# Tuning an antibody against a YlxR domain-containing protein

The target was a YlxR domain-containing protein from the Terrabacteria group: MMKKIPLRKCVVTGEQFPKQELLRVVKTPTGEIHVDLSGRANGHGAYLKKETSVVKLAQKNKALERAFKMKIEESVYEEILRAVQ

The starting antibody Fv, numbered sequentially along each chain, was: VH: QVQLVQSGAEVKKPGASVKVSCKAFGYTFTDYYMHWVRQAPGQGLEWVGWINAKKGIARYAQKFQGRVTMTRDTSISTAYMELSRLRSDDTAVYYCAREDEDSPFVLGSWGQGTMVTVSS VL: DIQMTQSPSSVSASVGDRVTIACQASQYVYSAVNWYQQRPGKAPQLLIYKAKTLHSGVPSRFSGSGSGTDFTLTINSLQPEDFATYYCQQFQIASLTFGGGTKLEIK

Predicted structure:
Amino acid sequence: MMKKIPLRKCVVTGEQFPKQELLRVVKTPTGEIHVDLSGRANGHGAYLKKETSVVKLAQKNKALERAFKMKIEESVYEEILRAVQ
Amino acid sequence: QVQLVQSGAEVKKPGASVKVSCKAFGYTFTDYYMHWVRQAPGQGLEWVGWINAKKGIARYAQKFQGRVTMTRDTSISTAYMELSRLRSDDTAVYYCAREDEDSPFVLGSWGQGTMVTVSS
Amino acid sequence: DIQMTQSPSSVSASVGDRVTIACQASQYVYSAVNWYQQRPGKAPQLLIYKAKTLHSGVPSRFSGSGSGTDFTLTINSLQPEDFATYYCQQFQIASLTFGGGTKLEIK
Repeated sequence: MMKKIPLRKCVVTGEQFPKQELLRVVKTPTGEIHVDLSGRANGHGAYLKKETSVVKLAQKNKALERAFKMKIEESVYEEILRAVQ
Repeated sequence: QVQLVQSGAEVKKPGASVKVSCKAFGYTFTDYYMHWVRQAPGQGLEWVGWINAKKGIARYAQKFQGRVTMTRDTSISTAYMELSRLRSDDTAVYYCAREDEDSPFVLGSWGQGTMVTVSS
Repeated sequence: DIQMTQSPSSVSASVGDRVTIACQASQYVYSAVNWYQQRPGKAPQLLIYKAKTLHSGVPSRFSGSGSGTDFTLTINSLQPEDFATYYCQQFQIASLTFGGGTKLEIK
């Protein structure tokens, strides 16, 4: 029996993709924002395509600021850029 | 071969600051992130943060936010970690460690460590 | 933060023995775990990354296994130079954390 792969929306493009194609960024219960490589870290998640161009567009358009309703430091976007390379 | 050479041991009083250096050899310094990890006597390893050597952008563990600054000088292939408002529980060996090329957050090459002692 | 709990805290073994060291994560970390060896008075050295992949130059007597929350480092046919402390480290969240270490003493 094959299980269907869960789909998630990329917060930048608005399109849905298989979860494995997306990078999860999590706001932890303590309010920290981190890349979440497992997809299962505790906290509120936002998903992005694993592409440098999408991450740069997310930064330009403040996609994560809207998703998390807070200011997102440049170092967070740097961490995300490193993770998609 | 990759080599990271750190500055010598420091003895500081509480309330002071310390700046540890880490000079890189055997690779293109700006192509890799540098991490800092510390180890208190008889205890385990504790991550302090990383710096992007090319851009100078750094991120710190929450515990150190507001007390640590990571910088670098690309002209001499050297990373720095400065810790301010020192306390006795900051006594530790401080290591720099280069991130692996193909695996982020994997610490493949380490400096020899710098002992920082904070005492009255 | 994700806590990494190592066991045992120390172990004594003889040259030629097989030794297994355990590491348990407080949250699911898939295979985002590395293992380091620290010989007395020396800096840590990478042994294994992503749970199972041997770092370049590491002897084949070292192996890693596990996924999820439970991970093991195995040393087959223990050698005198393996006397050291071993640390696991998670990178599932980019706020890295290490286990408390396991000191391996050779009889």

Every structure and outcome below was computed, and none was confirmed by experiment.

## Trial 1: Heavy-chain Arg59

The binder with heavy-chain p.Arg59Trp was predicted to bind less avidly than the starting design, which remained the parent sequence. In CDR-H2, Arg59 had formed a salt bridge with target Glu79 and a hydrogen bond to the backbone of target Ile33. Tryptophan gave no reliable complex, plausibly because it lacked the complementary charge.

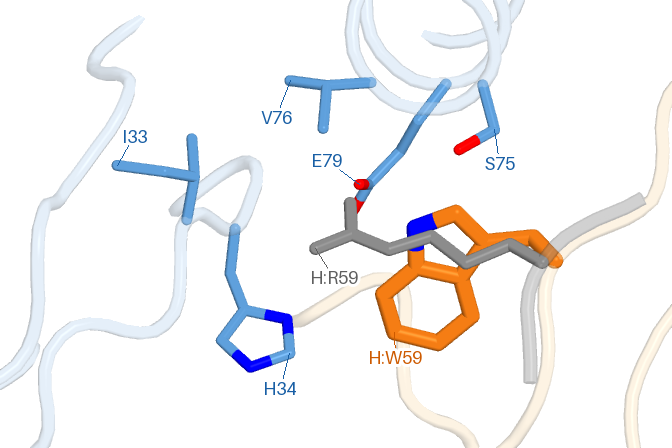
Heavy-chain p.Arg59Trp near target Ile33, His34 and Glu79, with the old side chain gray, the new one orange and target residues blue. Dashes in these pictures mark polar contacts in a single prediction; the discussion ignores those that don't recur across predictions.

## Trial 2: Heavy-chain Phe105

When heavy-chain p.Phe105Tyr was introduced, predicted binding improved, and the mutation was kept. The CDR-H3 phenylalanine had only grazed target Leu37 and Glu79, whereas tyrosine rested against target Arg82. A ring with a polar tip may have suited that charged neighborhood better, although heavy-chain Trp50 lost contact with target Glu79.

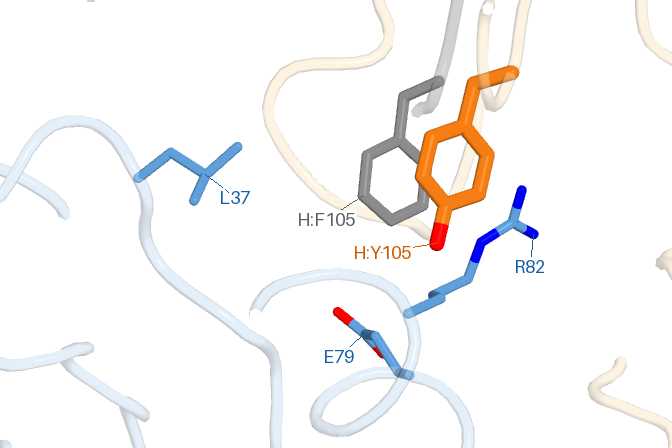
Heavy-chain p.Phe105Tyr beside target Leu37, Glu79 and Arg82.

## Trial 3: Heavy-chain Asn52 and Ile57

When heavy-chain p.Asn52Arg and p.Ile57Asn were modeled together, the complex was destabilized, and both were dropped. Asn52 had hydrogen-bonded to target Glu78, while Ile57 lay along the target helix at Glu74, Ser75 and Glu78. The variant could not be placed confidently, and neither mutation could be singled out.

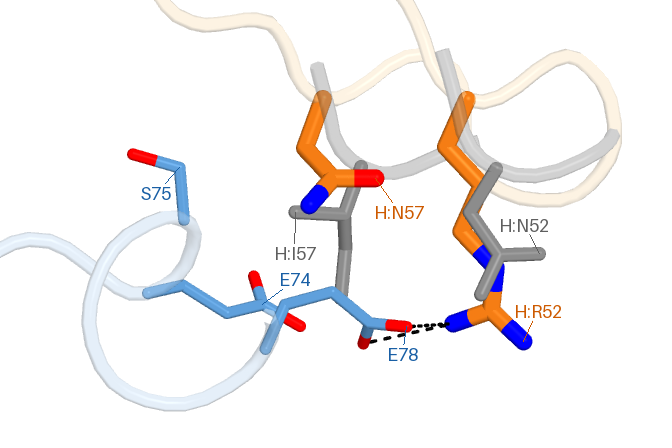
Heavy-chain p.Asn52Arg and p.Ile57Asn with target Glu74, Ser75 and Glu78.

## Trial 4: Heavy-chain Tyr33 and light-chain Tyr28

Together, heavy-chain p.Tyr33Asn and light-chain p.Tyr28Glu pushed predicted binding sharply downward. Tyr33, in CDR-H1, had hydrogen-bonded to target Glu78 and leaned on both it and Arg82. Tyr28, in CDR-L1, had hydrogen-bonded to target Arg40. With both rings gone, no dependable arrangement emerged, and the parent sequence stood.

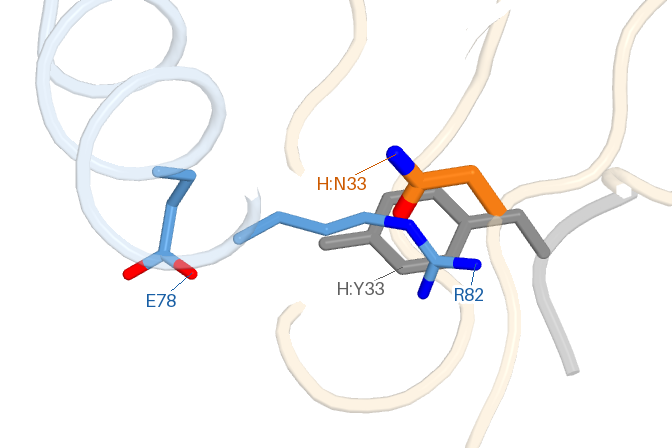
Heavy-chain p.Tyr33Asn beside target Glu78 and Arg82.

## Trial 5: Heavy-chain Tyr105

Heavy-chain p.Tyr105Gly left the antibody a much weaker predicted binder, so tyrosine stayed. Glycine removed the ring that had met target Arg82, and the binding geometry became uncertain. Lost contact surface and a floppier CDR-H3 were both plausible causes.

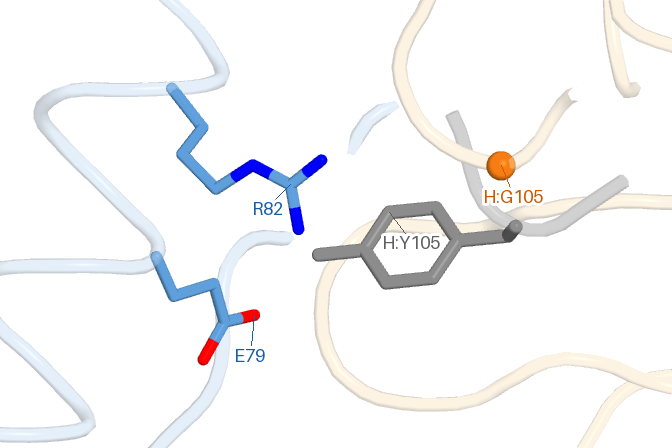
Heavy-chain p.Tyr105Gly near target Glu79 and Arg82.

## Trial 6: Heavy-chain Asn52 and light-chain Ile93

The binder with heavy-chain p.Asn52Ser and light-chain p.Ile93His was expected to bind more avidly, and became the parent sequence. Serine gave up the hydrogen bond to target Glu78, suggesting that bond was dispensable. In CDR-L3, histidine kept isoleucine's contact with target His34 and added a hydrogen bond to it. Heavy-chain Trp50 also reached target Arg82. Either mutation could have driven the gain.

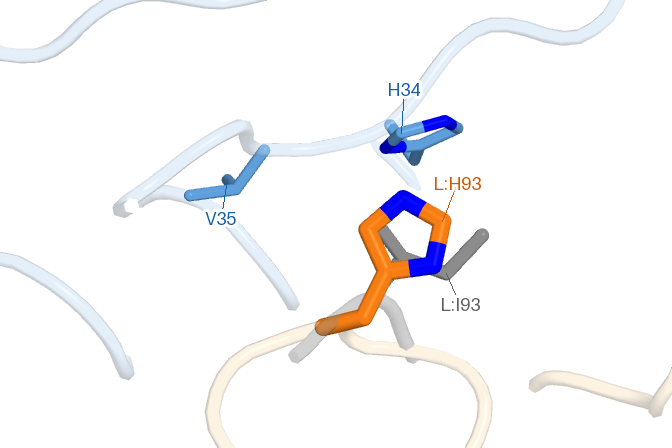
Light-chain p.Ile93His beside target His34 and Val35.

## Trial 7: Heavy-chain Tyr33

When heavy-chain p.Tyr33Ser was introduced, predicted binding weakened greatly, and the mutation was discarded. No convincing complex formed. Serine retained a hydroxyl, but was probably too short to reach target Glu78 or replace the ring against target Arg82.

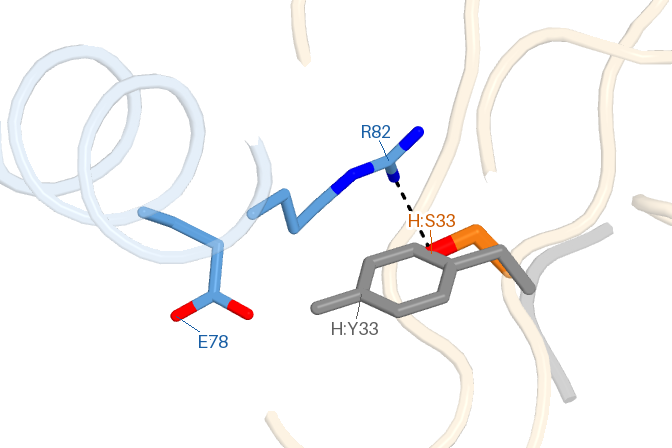
Heavy-chain p.Tyr33Ser with target Glu78 and Arg82.

## Trial 8: Heavy-chain Trp50

When heavy-chain p.Trp50Gln was modeled, the complex was destabilized, so tryptophan was retained. Its broad CDR-H2 ring had lain against target Glu78 and Arg82. Glutamine made no consistent contact and the antibody docked differently, suggesting that the ring helped set the orientation.

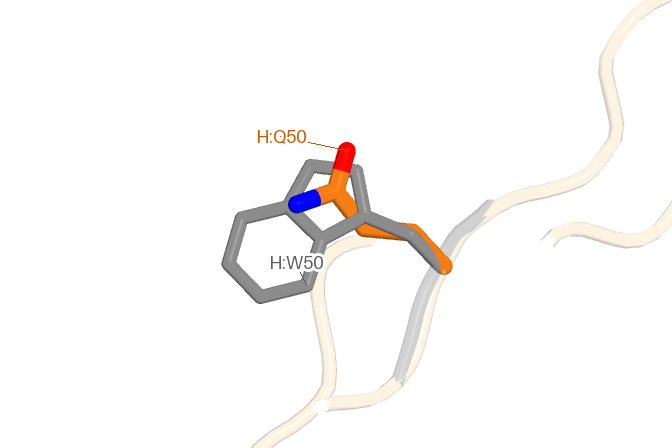
Heavy-chain p.Trp50Gln, with the old binder laid onto the new pose and no target residue close enough to draw.

## Trial 9: Light-chain Tyr30 and Gln92

Light-chain p.Tyr30Gly and p.Gln92Asn pushed predicted binding strongly upward, and both were carried forward. Position 30 only brushed the target before and after. Gln92 had rested against target Leu37, whereas Asn92 hydrogen-bonded to target Asp36 and Ser38 and to the backbone at Leu37 and Ser38.

Further hydrogen bonds joined heavy-chain Arg59 to target His34 and light-chain Gln27 to the backbone of target Asn42. The shorter amide may have fitted the target loop better, and glycine may have made room, but neither was tested alone.

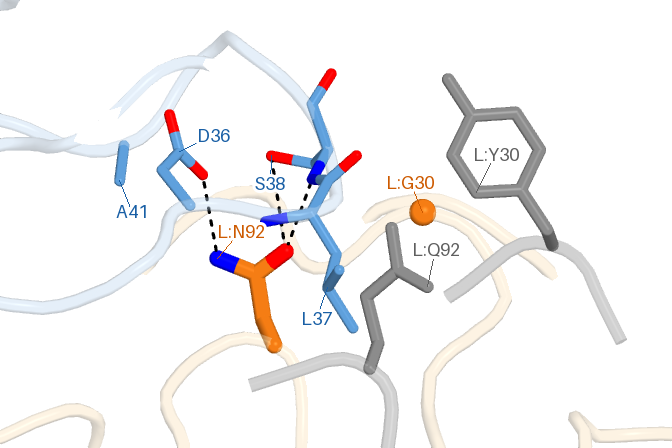
Light-chain p.Tyr30Gly and p.Gln92Asn near target Asp36, Leu37 and Ser38.

## Trial 10: Light-chain Phe91

Light-chain p.Phe91Tyr left the antibody about as good a predicted binder, and was not adopted. Both rings sat against target Leu37, so the extra hydroxyl apparently offered little. Nearby, light-chain His93 traded contacts with target Val35 and Asp36 for one with Ala41.

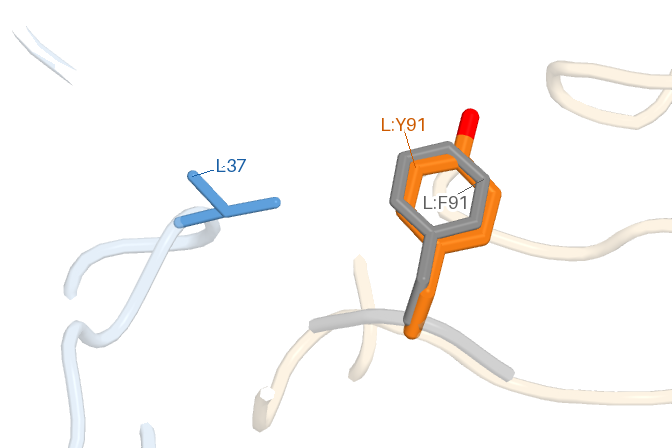
Light-chain p.Phe91Tyr beside target Leu37.

## Trial 11: Heavy-chain Trp50 and light-chain Gln27

The binder with heavy-chain p.Trp50Asn and light-chain p.Gln27Trp was predicted to bind far less avidly, and was set aside. Asn50 lost tryptophan's contacts with target Ser75 and Glu78. Trp27 still touched target Asn42, but without glutamine's hydrogen bond to its backbone. Heavy-chain Tyr33 and Tyr105 also stopped resting against target Glu78 and Arg82, respectively, suggesting a broadly loosened grip.

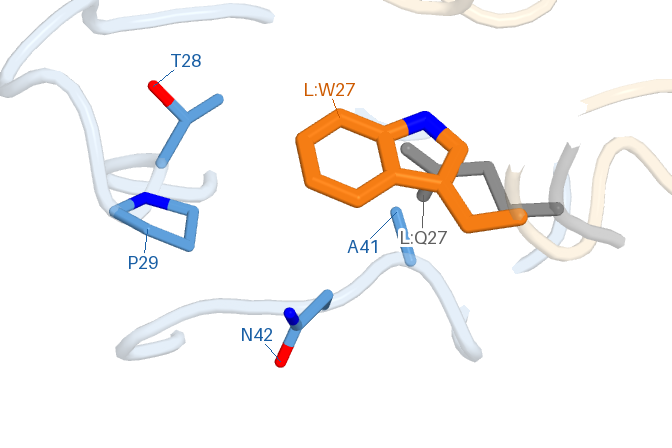
Light-chain p.Gln27Trp near target Ala41 and Asn42.

## Trial 12: Light-chain Ala94

When light-chain p.Ala94Pro was introduced, computed binding weakened markedly, so alanine stayed. Proline kept the contact with target Glu79 and added His34. However, heavy-chain Arg59 lost its hydrogen bond to target His34 while gaining a salt bridge to Glu32, and light-chain Gln27 lost its bond to target Asn42. The rigid ring may have disturbed the surrounding polar network.

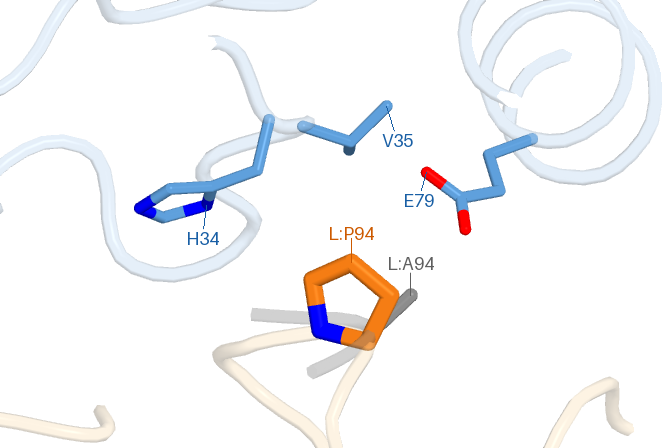
Light-chain p.Ala94Pro with target His34, Val35 and Glu79.

## Trial 13: Heavy-chain Ala53

When heavy-chain p.Ala53Pro was modeled, the complex's stability was essentially unaffected, and the parent sequence was retained. Neither residue touched the target consistently, which probably explained the tolerance, despite some shifted contacts around target Glu79 and Arg82.

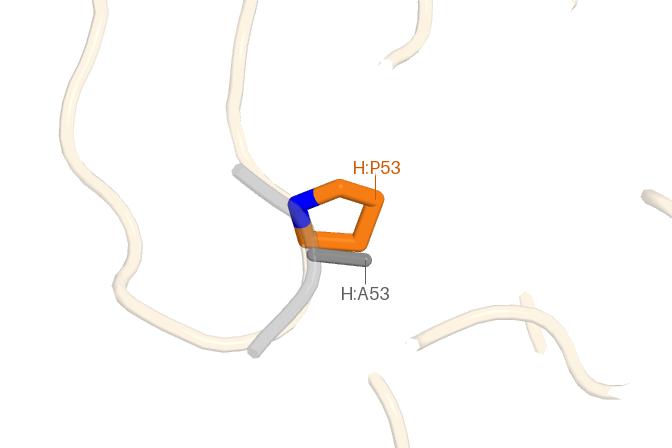
Heavy-chain p.Ala53Pro, with no target residue near enough to show.

## Trial 14: Heavy-chain Tyr33

Heavy-chain p.Tyr33Arg pushed predicted binding steeply downward and was rejected. Arginine could in principle have paired with target Glu78, but no trustworthy placement emerged. Tyrosine had also touched target Arg82, so charge repulsion may have compounded the loss of the ring.

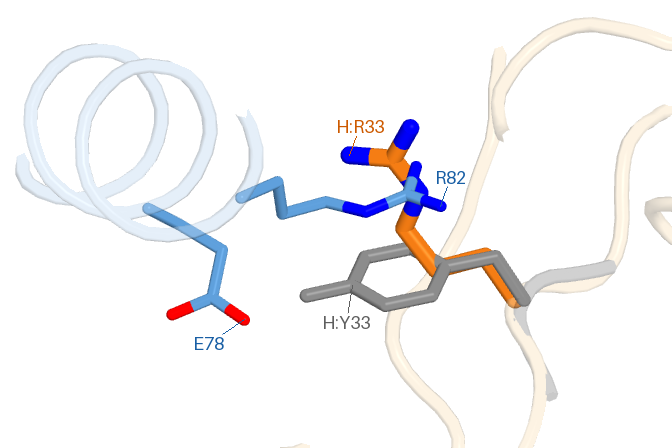
Heavy-chain p.Tyr33Arg laid onto the earlier pose, beside target Glu78 and Arg82.

## Trial 15: Heavy-chain Glu99

Heavy-chain p.Glu99Trp left the antibody a far weaker predicted binder, and was not kept. Glu99, in CDR-H3, had formed a salt bridge with target Arg82. Swapping its charge for bulk probably removed an anchor, and the complex became poorly defined.

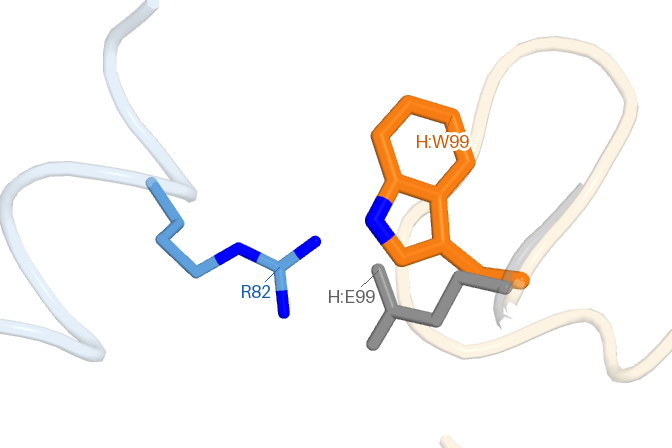
Heavy-chain p.Glu99Trp superimposed on the earlier pose, near target Arg82.

## Trial 16: Heavy-chain Tyr33 and Lys55

The binder with heavy-chain p.Tyr33Glu and p.Lys55Asn was expected to bind much less avidly, and was discarded. Glu33 gained a salt bridge with target Arg82, but put a negative charge beside target Glu78. Asn55 offered that same glutamate a hydrogen bond in place of lysine's salt bridge. The new pairing apparently could not offset these costs.

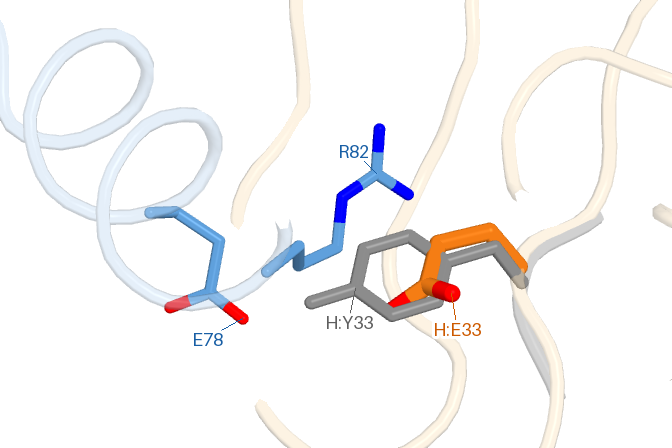
Heavy-chain p.Tyr33Glu with target Glu78 and Arg82.

## Trial 17: Light-chain His93

When light-chain p.His93Leu was introduced, predicted binding improved, and the mutation was kept. Histidine had touched target His34 and Asp36 and hydrogen-bonded to the backbone of Val35. Leucine lost that bond but kept both contacts, reached target Ala41, and bonded to His34 through its own backbone. Heavy-chain Tyr105 also met target Leu37, although light-chain Asn92 lost a hydrogen bond there. A snugger fit seemingly outweighed the polar losses.

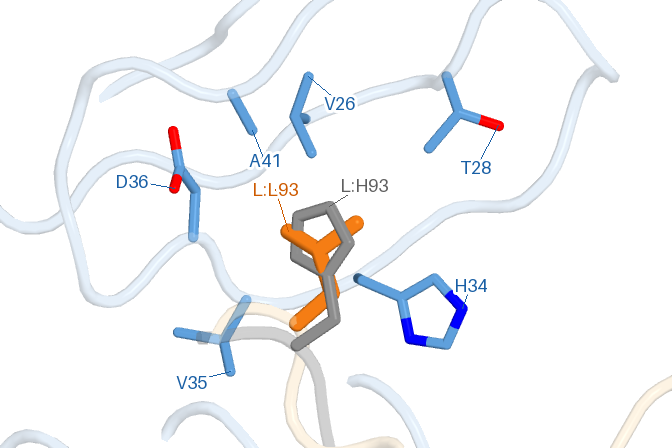
Light-chain p.His93Leu among target His34, Val35, Asp36 and Ala41.

## Trial 18: Heavy-chain Glu99 and light-chain Asn92

When heavy-chain p.Glu99Tyr and light-chain p.Asn92Trp were modeled, the complex was severely destabilized, and neither was kept. Large rings replaced both the acid paired with target Arg82 and the amide bonded to target Asp36 and Ser38. No credible docking remained, and either change could have been responsible.

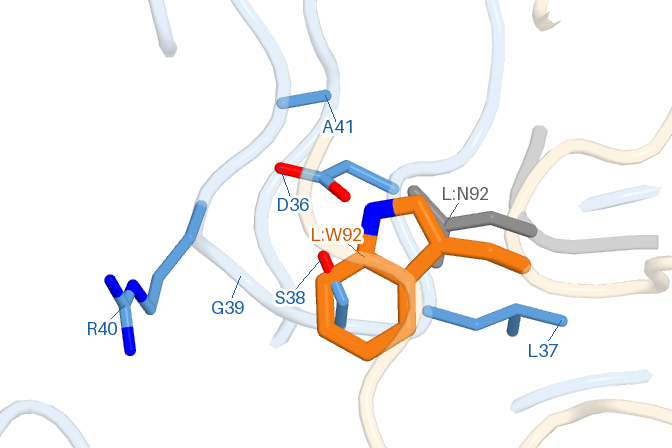
Light-chain p.Asn92Trp laid onto the earlier pose, along target Asp36 through Ala41.

## What this target wants from a binder

The best design came from trial 17 and was predicted to bind far better than the starting antibody, with a confidently modeled interface. It carried heavy-chain p.Asn52Ser and p.Phe105Tyr, plus light-chain p.Tyr30Gly, p.Gln92Asn and p.Ile93Leu.

Its sequence was: VH: QVQLVQSGAEVKKPGASVKVSCKAFGYTFTDYYMHWVRQAPGQGLEWVGWISAKKGIARYAQKFQGRVTMTRDTSISTAYMELSRLRSDDTAVYYCAREDEDSPYVLGSWGQGTMVTVSS VL: DIQMTQSPSSVSASVGDRVTIACQASQYVGSAVNWYQQRPGKAPQLLIYKAKTLHSGVPSRFSGSGSGTDFTLTINSLQPEDFATYYCQQFNLASLTFGGGTKLEIK

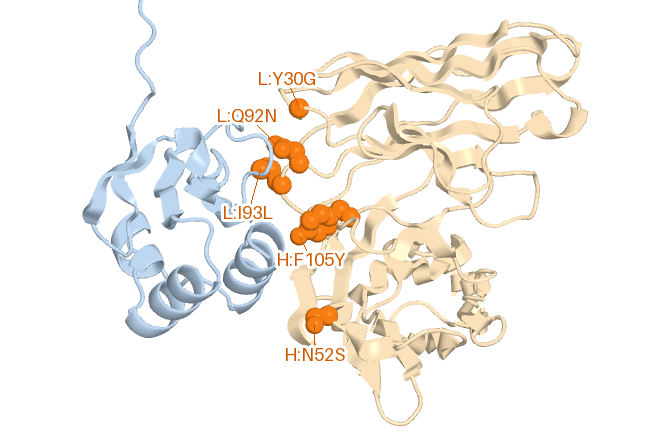
The final complex, with the target pale blue, the binder pale orange and side chains that differ from the start as orange spheres.

Along the target helix, the predictions favored complementary charges surrounded by aromatic rings. Heavy-chain Lys55, Arg59 and Glu99 paired with target Glu78, Glu79 and Arg82, respectively, while heavy-chain Tyr33, Trp50 and Tyr105 supplied the rings and Ile57 added nonpolar contact.

Along the target's strand and loop, from His34 to Asn42, they favored a short hydrogen-bonding amide at light-chain position 92, alongside glycine at 30, and leucine at 93. Either phenylalanine or tyrosine served at light-chain position 91.

The predictions argued against removing the salt bridges, replacing heavy-chain Tyr33 with small or charged residues, stripping the rings from heavy-chain positions 50 and 105, or placing proline at light-chain position 94.